# An antibody Fv against an ArsR-family regulator

The surface this antibody covers is a patch of helices and loops, rich in glutamates, with nonpolar side chains set between the charges. It belongs to an ArsR-family DNA-binding transcriptional regulator from Alphaproteobacteria, and the sequence may represent just one domain.

Target: MNIQELEKNSENAANFLKLLASGPRLLILCQLVEGEQNVGTLAERTGLRMTTVSQHMALMRAQSVVSTRRDGTTIYYSLASPIVEEVLAVLHKGFCE

Starting Fv: VH: EVKLVESEGGLVQPGSSMKFSCTASGFTIEDYTMAWVRQVPGKGLEWVANIQKDGGYKDYLDSLKSRFIISRDNAKNILYLQMSSLKSEDTATYYCARIDLIIFEEYWGQGTTLTVSS VL: DIVMTQSQKFMSTSVGDRVSVTCKASQNIGYRLAWYQQKPGQSPKALIYSASLRASGVPDRFTGSGSGTDFTLTINNVQSEDLAYFCQQYLTKPWTFGGGTKLEIK

Backbone model:
Amino acid sequence: MNIQELEKNSENAANFLKLLASGPRLLILCQLVEGEQNVGTLAERTGLRMTTVSQHMALMRAQSVVSTRRDGTTIYYSLASPIVEEVLAVLHKGFCE
Amino acid sequence: EVKLVESEGGLVQPGSSMKFSCTASGFTIEDYTMAWVRQVPGKGLEWVANIQKDGGYKDYLDSLKSRFIISRDNAKNILYLQMSSLKSEDTATYYCARIDLIIFEEYWGQGTTLTVSS
Amino acid sequence: DIVMTQSQKFMSTSVGDRVSVTCKASQNIGYRLAWYQQKPGQSPKALIYSASLRASGVPDRFTGSGSGTDFTLTINNVQSEDLAYFCQQYLTKPWTFGGGTKLEIK
């Protein structure tokens, strides 16, 4: 891997970590470990307001951390990549022991 | 050692009620999502109900939620499944399970058999 | 409900073989797929989460692959205690299992 590729990869990893550096976003991501959820259910289970959840989901979708599925008027969010789950597992073992 | 032991099963008539208990040891059930899963002869495995850690949110298989109630007694470390209006299709082996999908872990009990027959 | 189909109910094999168990989802489930093993007289045991991530303590002779609708569990070095394997989706509730694939060891 040349130095330009290493720098690009490090920037991508840093941006991913910055996106996870949010207590509210980590709570939402943990709820998605068990499968897709709509904004209403996420708000109920995290204790966050629906508008706050929607704003976080927009940020995470823009960075491909979550993906969406439409069913009529309802949008369901799910984790887009196994790396999110692997990071959550590491954080859980480190901070919830 | 994590251990889950379901109460004794039985043979009951249609329309009866029955309650299974699952005694947990080696961990505190309040800290985990707990579930009941059944294995129906010829039909296979089905998630029956779960009760989430913290807050105790409950989810049920839709076809069962009018007749089945999951609950827990945190002081006794026991998970329950209350079943009413039992039907022959409820005949199955029932498993108690501890689930933690964040760290990719599941523990299942040995199972207990319910037979619903005239 | 998402229907999970394991088209082969039985597969003949021998100790030491490599076998592949397949599973098809009725709709795109991404990678939200788990594999379970059930040995004779025992409760099911989770082997794989997220289509390819092994559960703790699961030997590397079990590998999972696939995404979307088509998934495979590859079992290397089949052992005499290997009996039945189930796939399960956990994208959309209710979480649903495939009908299972039983290995017939010869």

Nothing here has been assayed: all structures and effects on binding are a model's predictions. HC and LC mark the antibody's heavy and light chains, each numbered sequentially, and residues without a prefix belong to the target. Each trial makes replacements in the incumbent, the best design so far, and is compared with it.

## The helix from P82 to K93

LC L53, in CDR-L2, rests against P82 and E86. What does an aromatic ring, LC L53F, do there? It ranks lower. Phenylalanine touches the same residues while contacts shift elsewhere, so the cause is unclear.

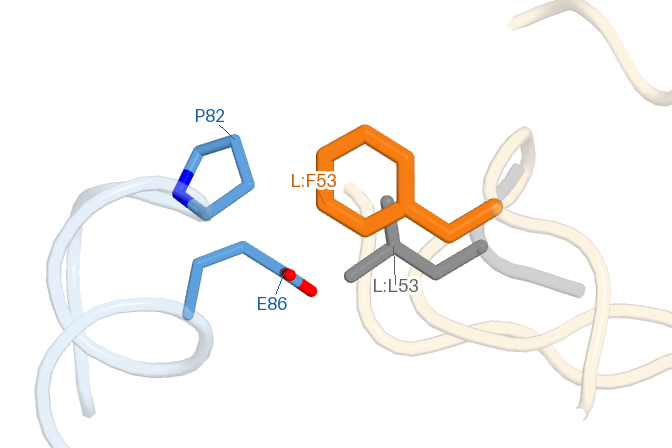
LC L53F beside P82 and E86, with the old side chain gray, the new one orange and target residues blue. Here and below, any dashes link polar atoms that lie close in one sampled model; some don't hold up in repeat predictions, and the text doesn't count them.

HC I102 lies against C30, V33 and H92, and LC Y90 grazes V33 to G35 and E85. LC Y31 covers L79 to P82 and hydrogen-bonds to E85 and the backbone of L79 and S81. How do HC I102F, LC Y31M and LC Y90S fare together? They are expected to hurt badly. The model cannot place the antibody reliably, and no single replacement can be blamed.

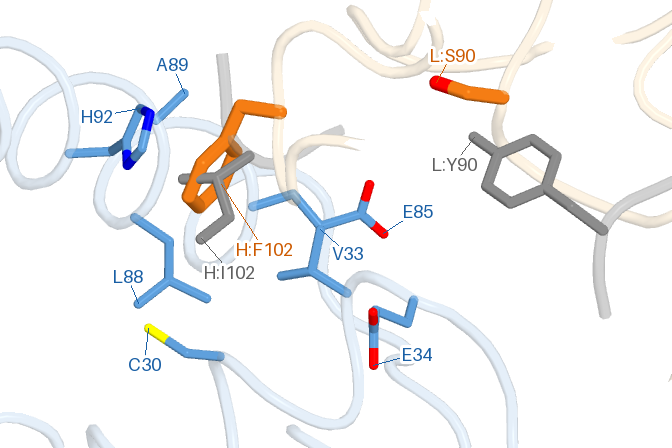
HC I102F and LC Y90S with C30, V33, E34, E85, L88, A89 and H92.

HC Q52 only brushes E34 and R45, HC I103 leans on A89, H92 and K93, and LC L53 still meets P82 and E86. What follows from HC Q52W, HC I103Y and LC L53I? The design ranks far lower, with no dependable arrangement of the complex. The added aromatic bulk may be hard to accommodate, but this trial does not isolate it.

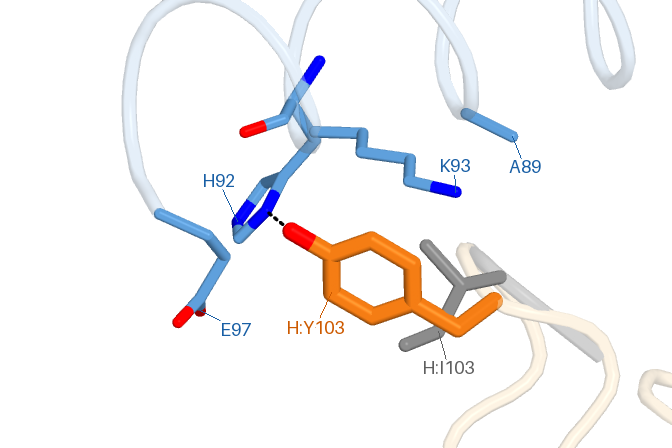
HC I103Y with A89, H92, K93 and E97.

Return to HC I102, against C30, V33 and H92, and LC Y31, along L79 to P82 and E85, and add HC F104, which touches E85. What about HC I102L, HC F104K and LC Y31I? The combination is predicted to stabilize the complex and becomes the incumbent. HC L102 contacts V33, L88 and H92, while HC K104 forms a salt bridge with E85 and a hydrogen bond to its backbone. LC I31 keeps A80, S81 and P82 but gives up the tyrosine's hydrogen bonds. Pairing a lysine with a glutamate plausibly contributes, though the credit belongs to the set.

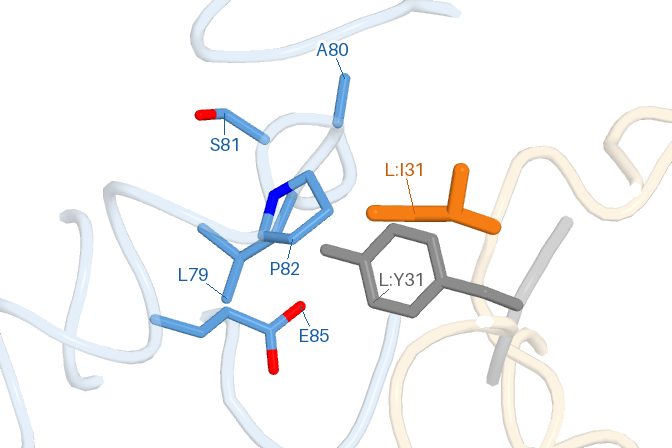
LC Y31I with L79, A80, S81, P82 and E85.

## E85 and its neighbors

LC R32 hydrogen-bonds to the backbone of the target's L32 and V33, touches L79 and forms a salt bridge with E85. What happens with LC R32I? It is predicted to destabilize the complex severely, leaving the binding geometry uncertain. An isoleucine side chain has neither charge nor hydrogen-bond donors, so it probably cannot tie these separate stretches of the target together.

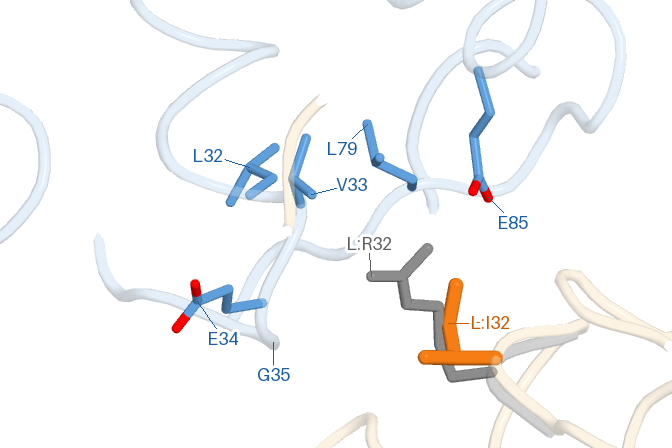
LC R32I, overlaid on the earlier design's pose, with the target's L32, V33, E34, G35, L79 and E85.

HC I103 now touches H92 and K93, and LC I31 sits on A80, S81 and P82. Where do HC I103T and LC I31L take the design? It ranks much lower, and no trustworthy placement emerges. Lost nonpolar surface or altered branching could matter, but their effects cannot be separated.

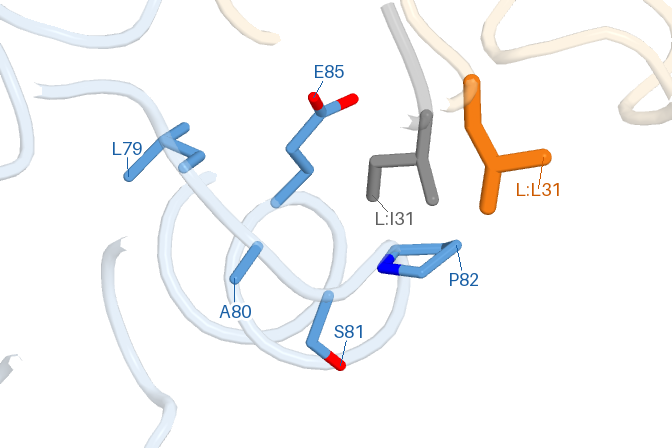
LC I31L with L79 to P82 and E85.

LC S50 hydrogen-bonds to E85. What does the extra methyl group of LC S50T bring? The ranking hardly moves, and the incumbent keeps serine. Threonine preserves the bond and adds contact with P82 and E85, which apparently counts for little.

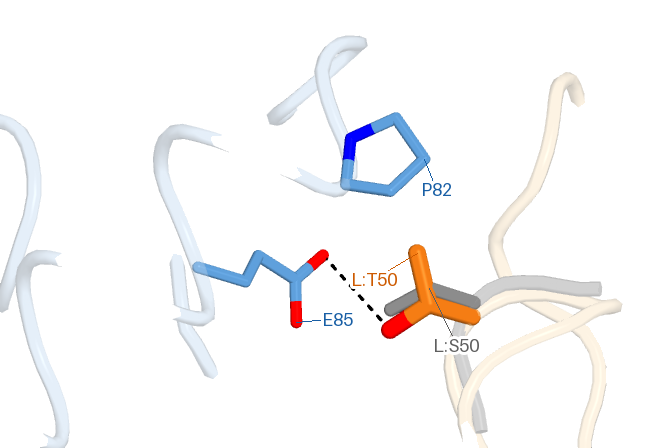
LC S50T with P82 and E85.

## The E34 to E36 loop and its surroundings

HC L101 presses a nonpolar side chain against E34. How does a small polar one, HC L101S, compare? It ranks about level, so leucine stays. Serine touches and hydrogen-bonds to E34, LC K93 gains a salt bridge with that glutamate, and LC Y90 bonds to E85. The cost of taking polar groups out of water may offset these gains.

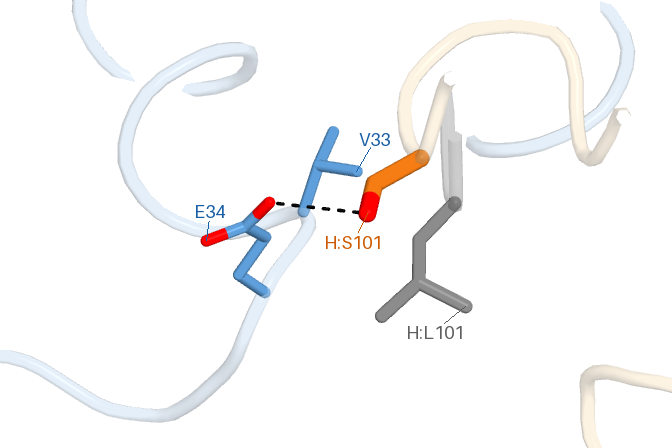
HC L101S with V33 and E34.

HC T33 scarcely reaches E34, while LC L91 lies against E36, their backbones joined by a hydrogen bond. What comes of HC T33I with LC L91Y? The pair is expected to hurt greatly. The model finds no convincing way to seat the antibody, so contacts cannot tell us why.

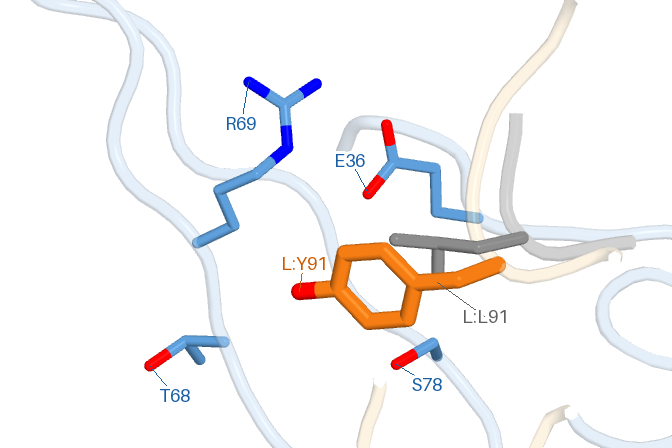
LC L91Y with E36, T68, R69 and S78.

HC E106, in CDR-H3, makes no consistent contact with the target. What is the effect of shortening it, HC E106D? It is expected to help, and it joins the incumbent. Aspartate also lacks a steady contact, but HC T33 now touches and hydrogen-bonds to E34, and HC Y57 meets R45, while HC I103 leaves H92. The benefit is probably indirect, through a change in how the loops sit.

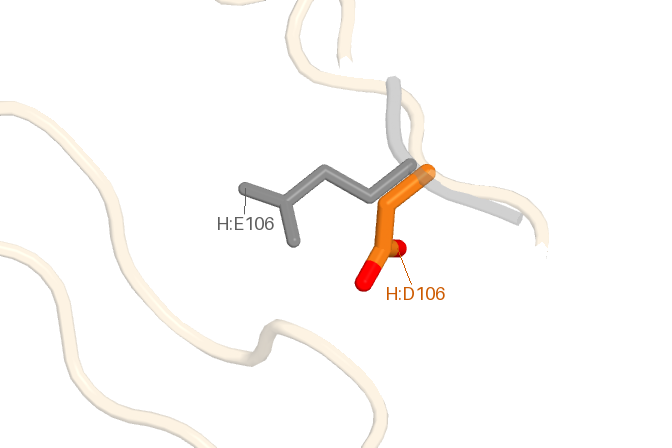
HC E106D, with no target residue near enough to draw.

LC I31 still covers A80, S81 and P82, close to the acidic E85. How does a positive charge, LC I31K, do here? It ranks lower. Lysine finds no lasting partner on the target, and LC R32 loses its contact with L79. This spot seems to reward close packing more than charge.

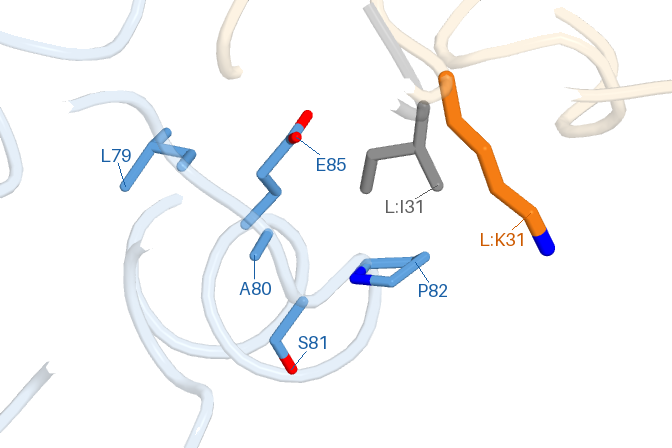
LC I31K with L79 to P82 and E85.

HC T33 bonds to E34, HC Y57 rests on R45, and LC R32 links the target's L32 and V33 backbone to E85. What do HC T33N, HC Y57R and LC R32P produce? They are predicted to destabilize the complex sharply. HC N33 keeps a bond to E34, but HC R57 brings positive charge beside R45, LC P32 holds no steady contact, and LC W95 loses its bond to the E34 backbone. Given the LC R32I result, losing that arginine is a likely cause, perhaps compounded by repulsion.

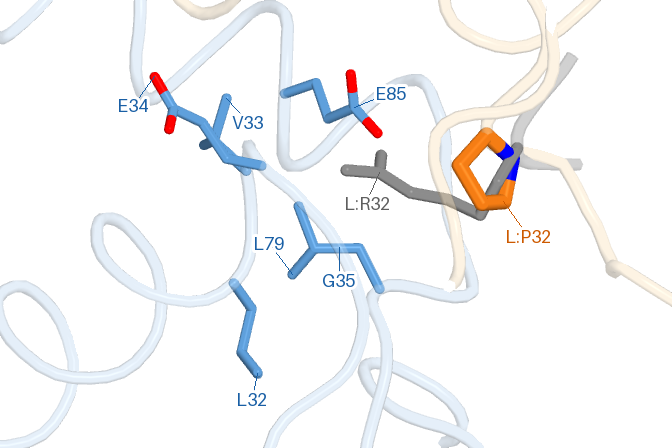
LC R32P with the target's L32, V33, E34, G35, L79 and E85.

LC L91 bonds to E36 through its backbone and also lies against it. What changes with the similarly sized amide of LC L91N? The design ranks higher and takes over as incumbent. Asparagine retains the backbone bond and adds hydrogen bonds to E36 and S78, while LC R32 closes against V33 and LC T92 against E36. A compact donor and acceptor appears to suit this polar corner.

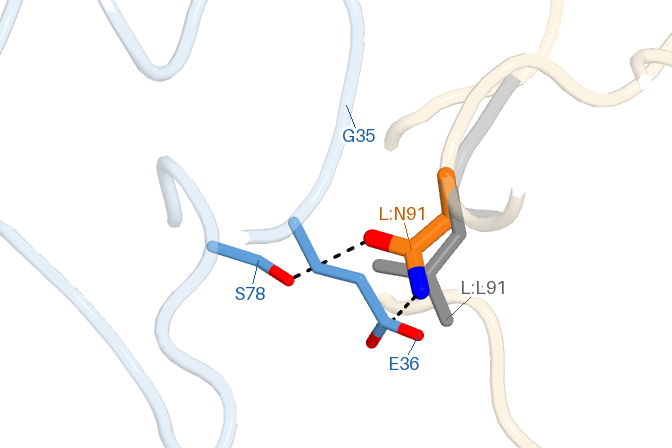
LC L91N with G35, E36 and S78.

With LC N91 bonded to E36 and S78, and LC L53 against P82 and E86, how do LC L53K and LC N91Y perform? They are expected to hurt. LC K53 only skims E86, and LC Y91 bonds to E36 but no longer to S78. LC I31 also slips off A80 and S81. Either replacement could be responsible, and new HC bonds to Q31 and the E44 backbone evidently do not compensate.

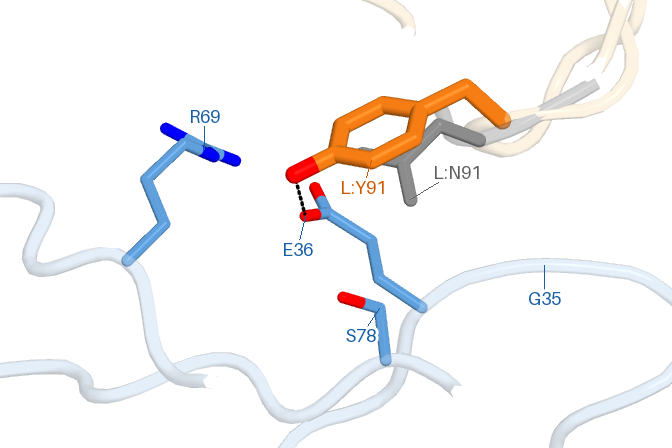
LC N91Y with G35, E36, R69 and S78.

## From R45 across to A89 and E85

HC Y57 lays its side chain against R45. What if HC Y57A removes the ring? Little change is predicted, and the incumbent stands. Alanine makes no regular target contact, while HC K104 regains a bond to the E85 backbone. The ring seems dispensable.

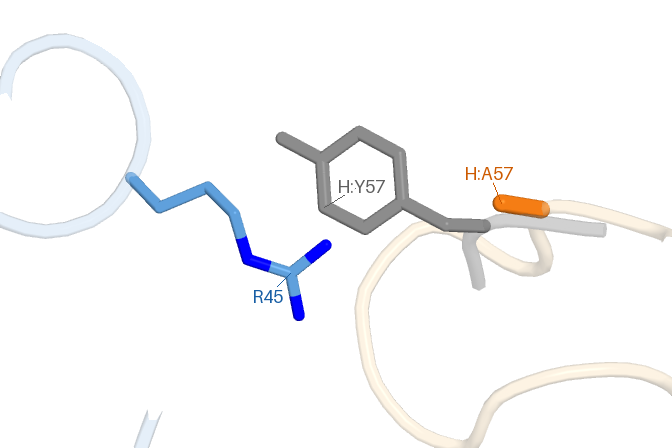
HC Y57A with R45.

HC Y57 therefore remains on R45, and HC I103 by now touches only K93. What does glutamine do at both, as HC Y57Q and HC I103Q? The pair is predicted to stabilize the complex and is carried forward. HC Q57 hydrogen-bonds to R45 as HC Q52 lets go of it, and HC Q103 touches A89 and bonds to its backbone. Both amides find polar partners, a plausible benefit, although neither is tested alone.

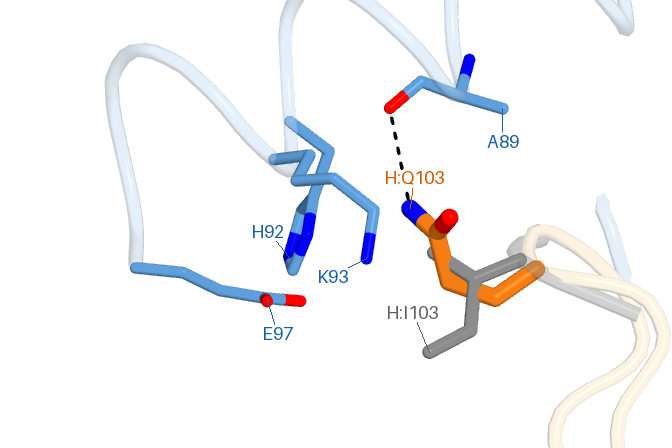
HC I103Q with A89, H92, K93 and E97.

LC R32 holds the target's L32 and V33 backbone and pairs with E85, to which LC S50 also bonds. What happens when LC R32I and LC S50R relocate the arginine? The result ranks far lower. LC R50 does form a salt bridge with E85, but LC I32 merely grazes G35 and L79. LC I31 loses A80 and S81, and LC W95 loses its E34 backbone bond. Charge pairing alone apparently cannot stand in for the original arginine's hold on the backbone.

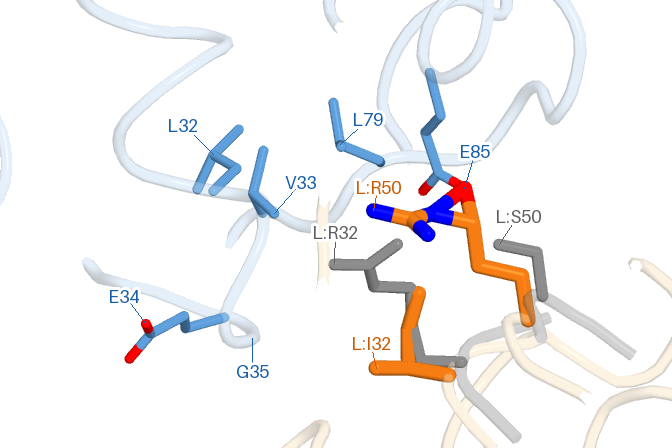
LC R32I and LC S50R with the target's L32, V33, E34, G35, L79 and E85.

## The interface as a whole

The best design carries HC Y57Q, I102L, I103Q, F104K and E106D, together with LC Y31I and L91N. It ranks far higher than the start, and its interface is predicted with confidence.

Final Fv: VH: EVKLVESEGGLVQPGSSMKFSCTASGFTIEDYTMAWVRQVPGKGLEWVANIQKDGGQKDYLDSLKSRFIISRDNAKNILYLQMSSLKSEDTATYYCARIDLLQKEDYWGQGTTLTVSS VL: DIVMTQSQKFMSTSVGDRVSVTCKASQNIGIRLAWYQQKPGQSPKALIYSASLRASGVPDRFTGSGSGTDFTLTINNVQSEDLAYFCQQYNTKPWTFGGGTKLEIK

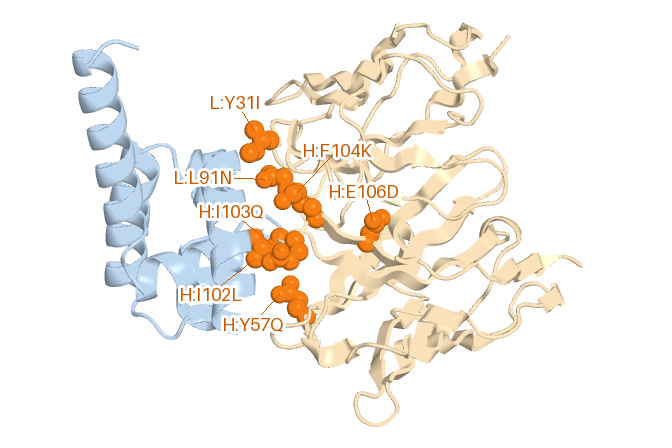
The final complex, with the target pale blue, the binder pale orange and side chains that differ from the start as orange spheres.

What does this target want from a binder? The predictions most clearly favor arginine at LC 32, spanning the target's L32 and V33 backbone and E85, with a small hydroxyl side chain at LC 50 also bonding to E85. Along the acidic loop, they favor asparagine at LC 91 for E36 and S78. LC T92 adds to the hold on E36, while HC T33, HC L101 and LC W95 surround E34.

Nonpolar contact in the favored design comes from aliphatic side chains: LC I31 and LC L53 around P82, and HC L102 against V33, L88, A89 and H92. Glutamines at HC 57 and HC 103 are favored as a pair, and aspartate at HC 106 seems to act indirectly. The case for HC K104 is less certain, since it arrives with other replacements and is not among the final contacts.

The predictions argue against removing or relocating LC R32, against lysine at LC 31 and against phenylalanine at LC 53. Every trial that introduces an aromatic ring ranks lower, although most include other replacements. Extra contacts alone, as at LC 50 and HC 101, need not improve predicted binding.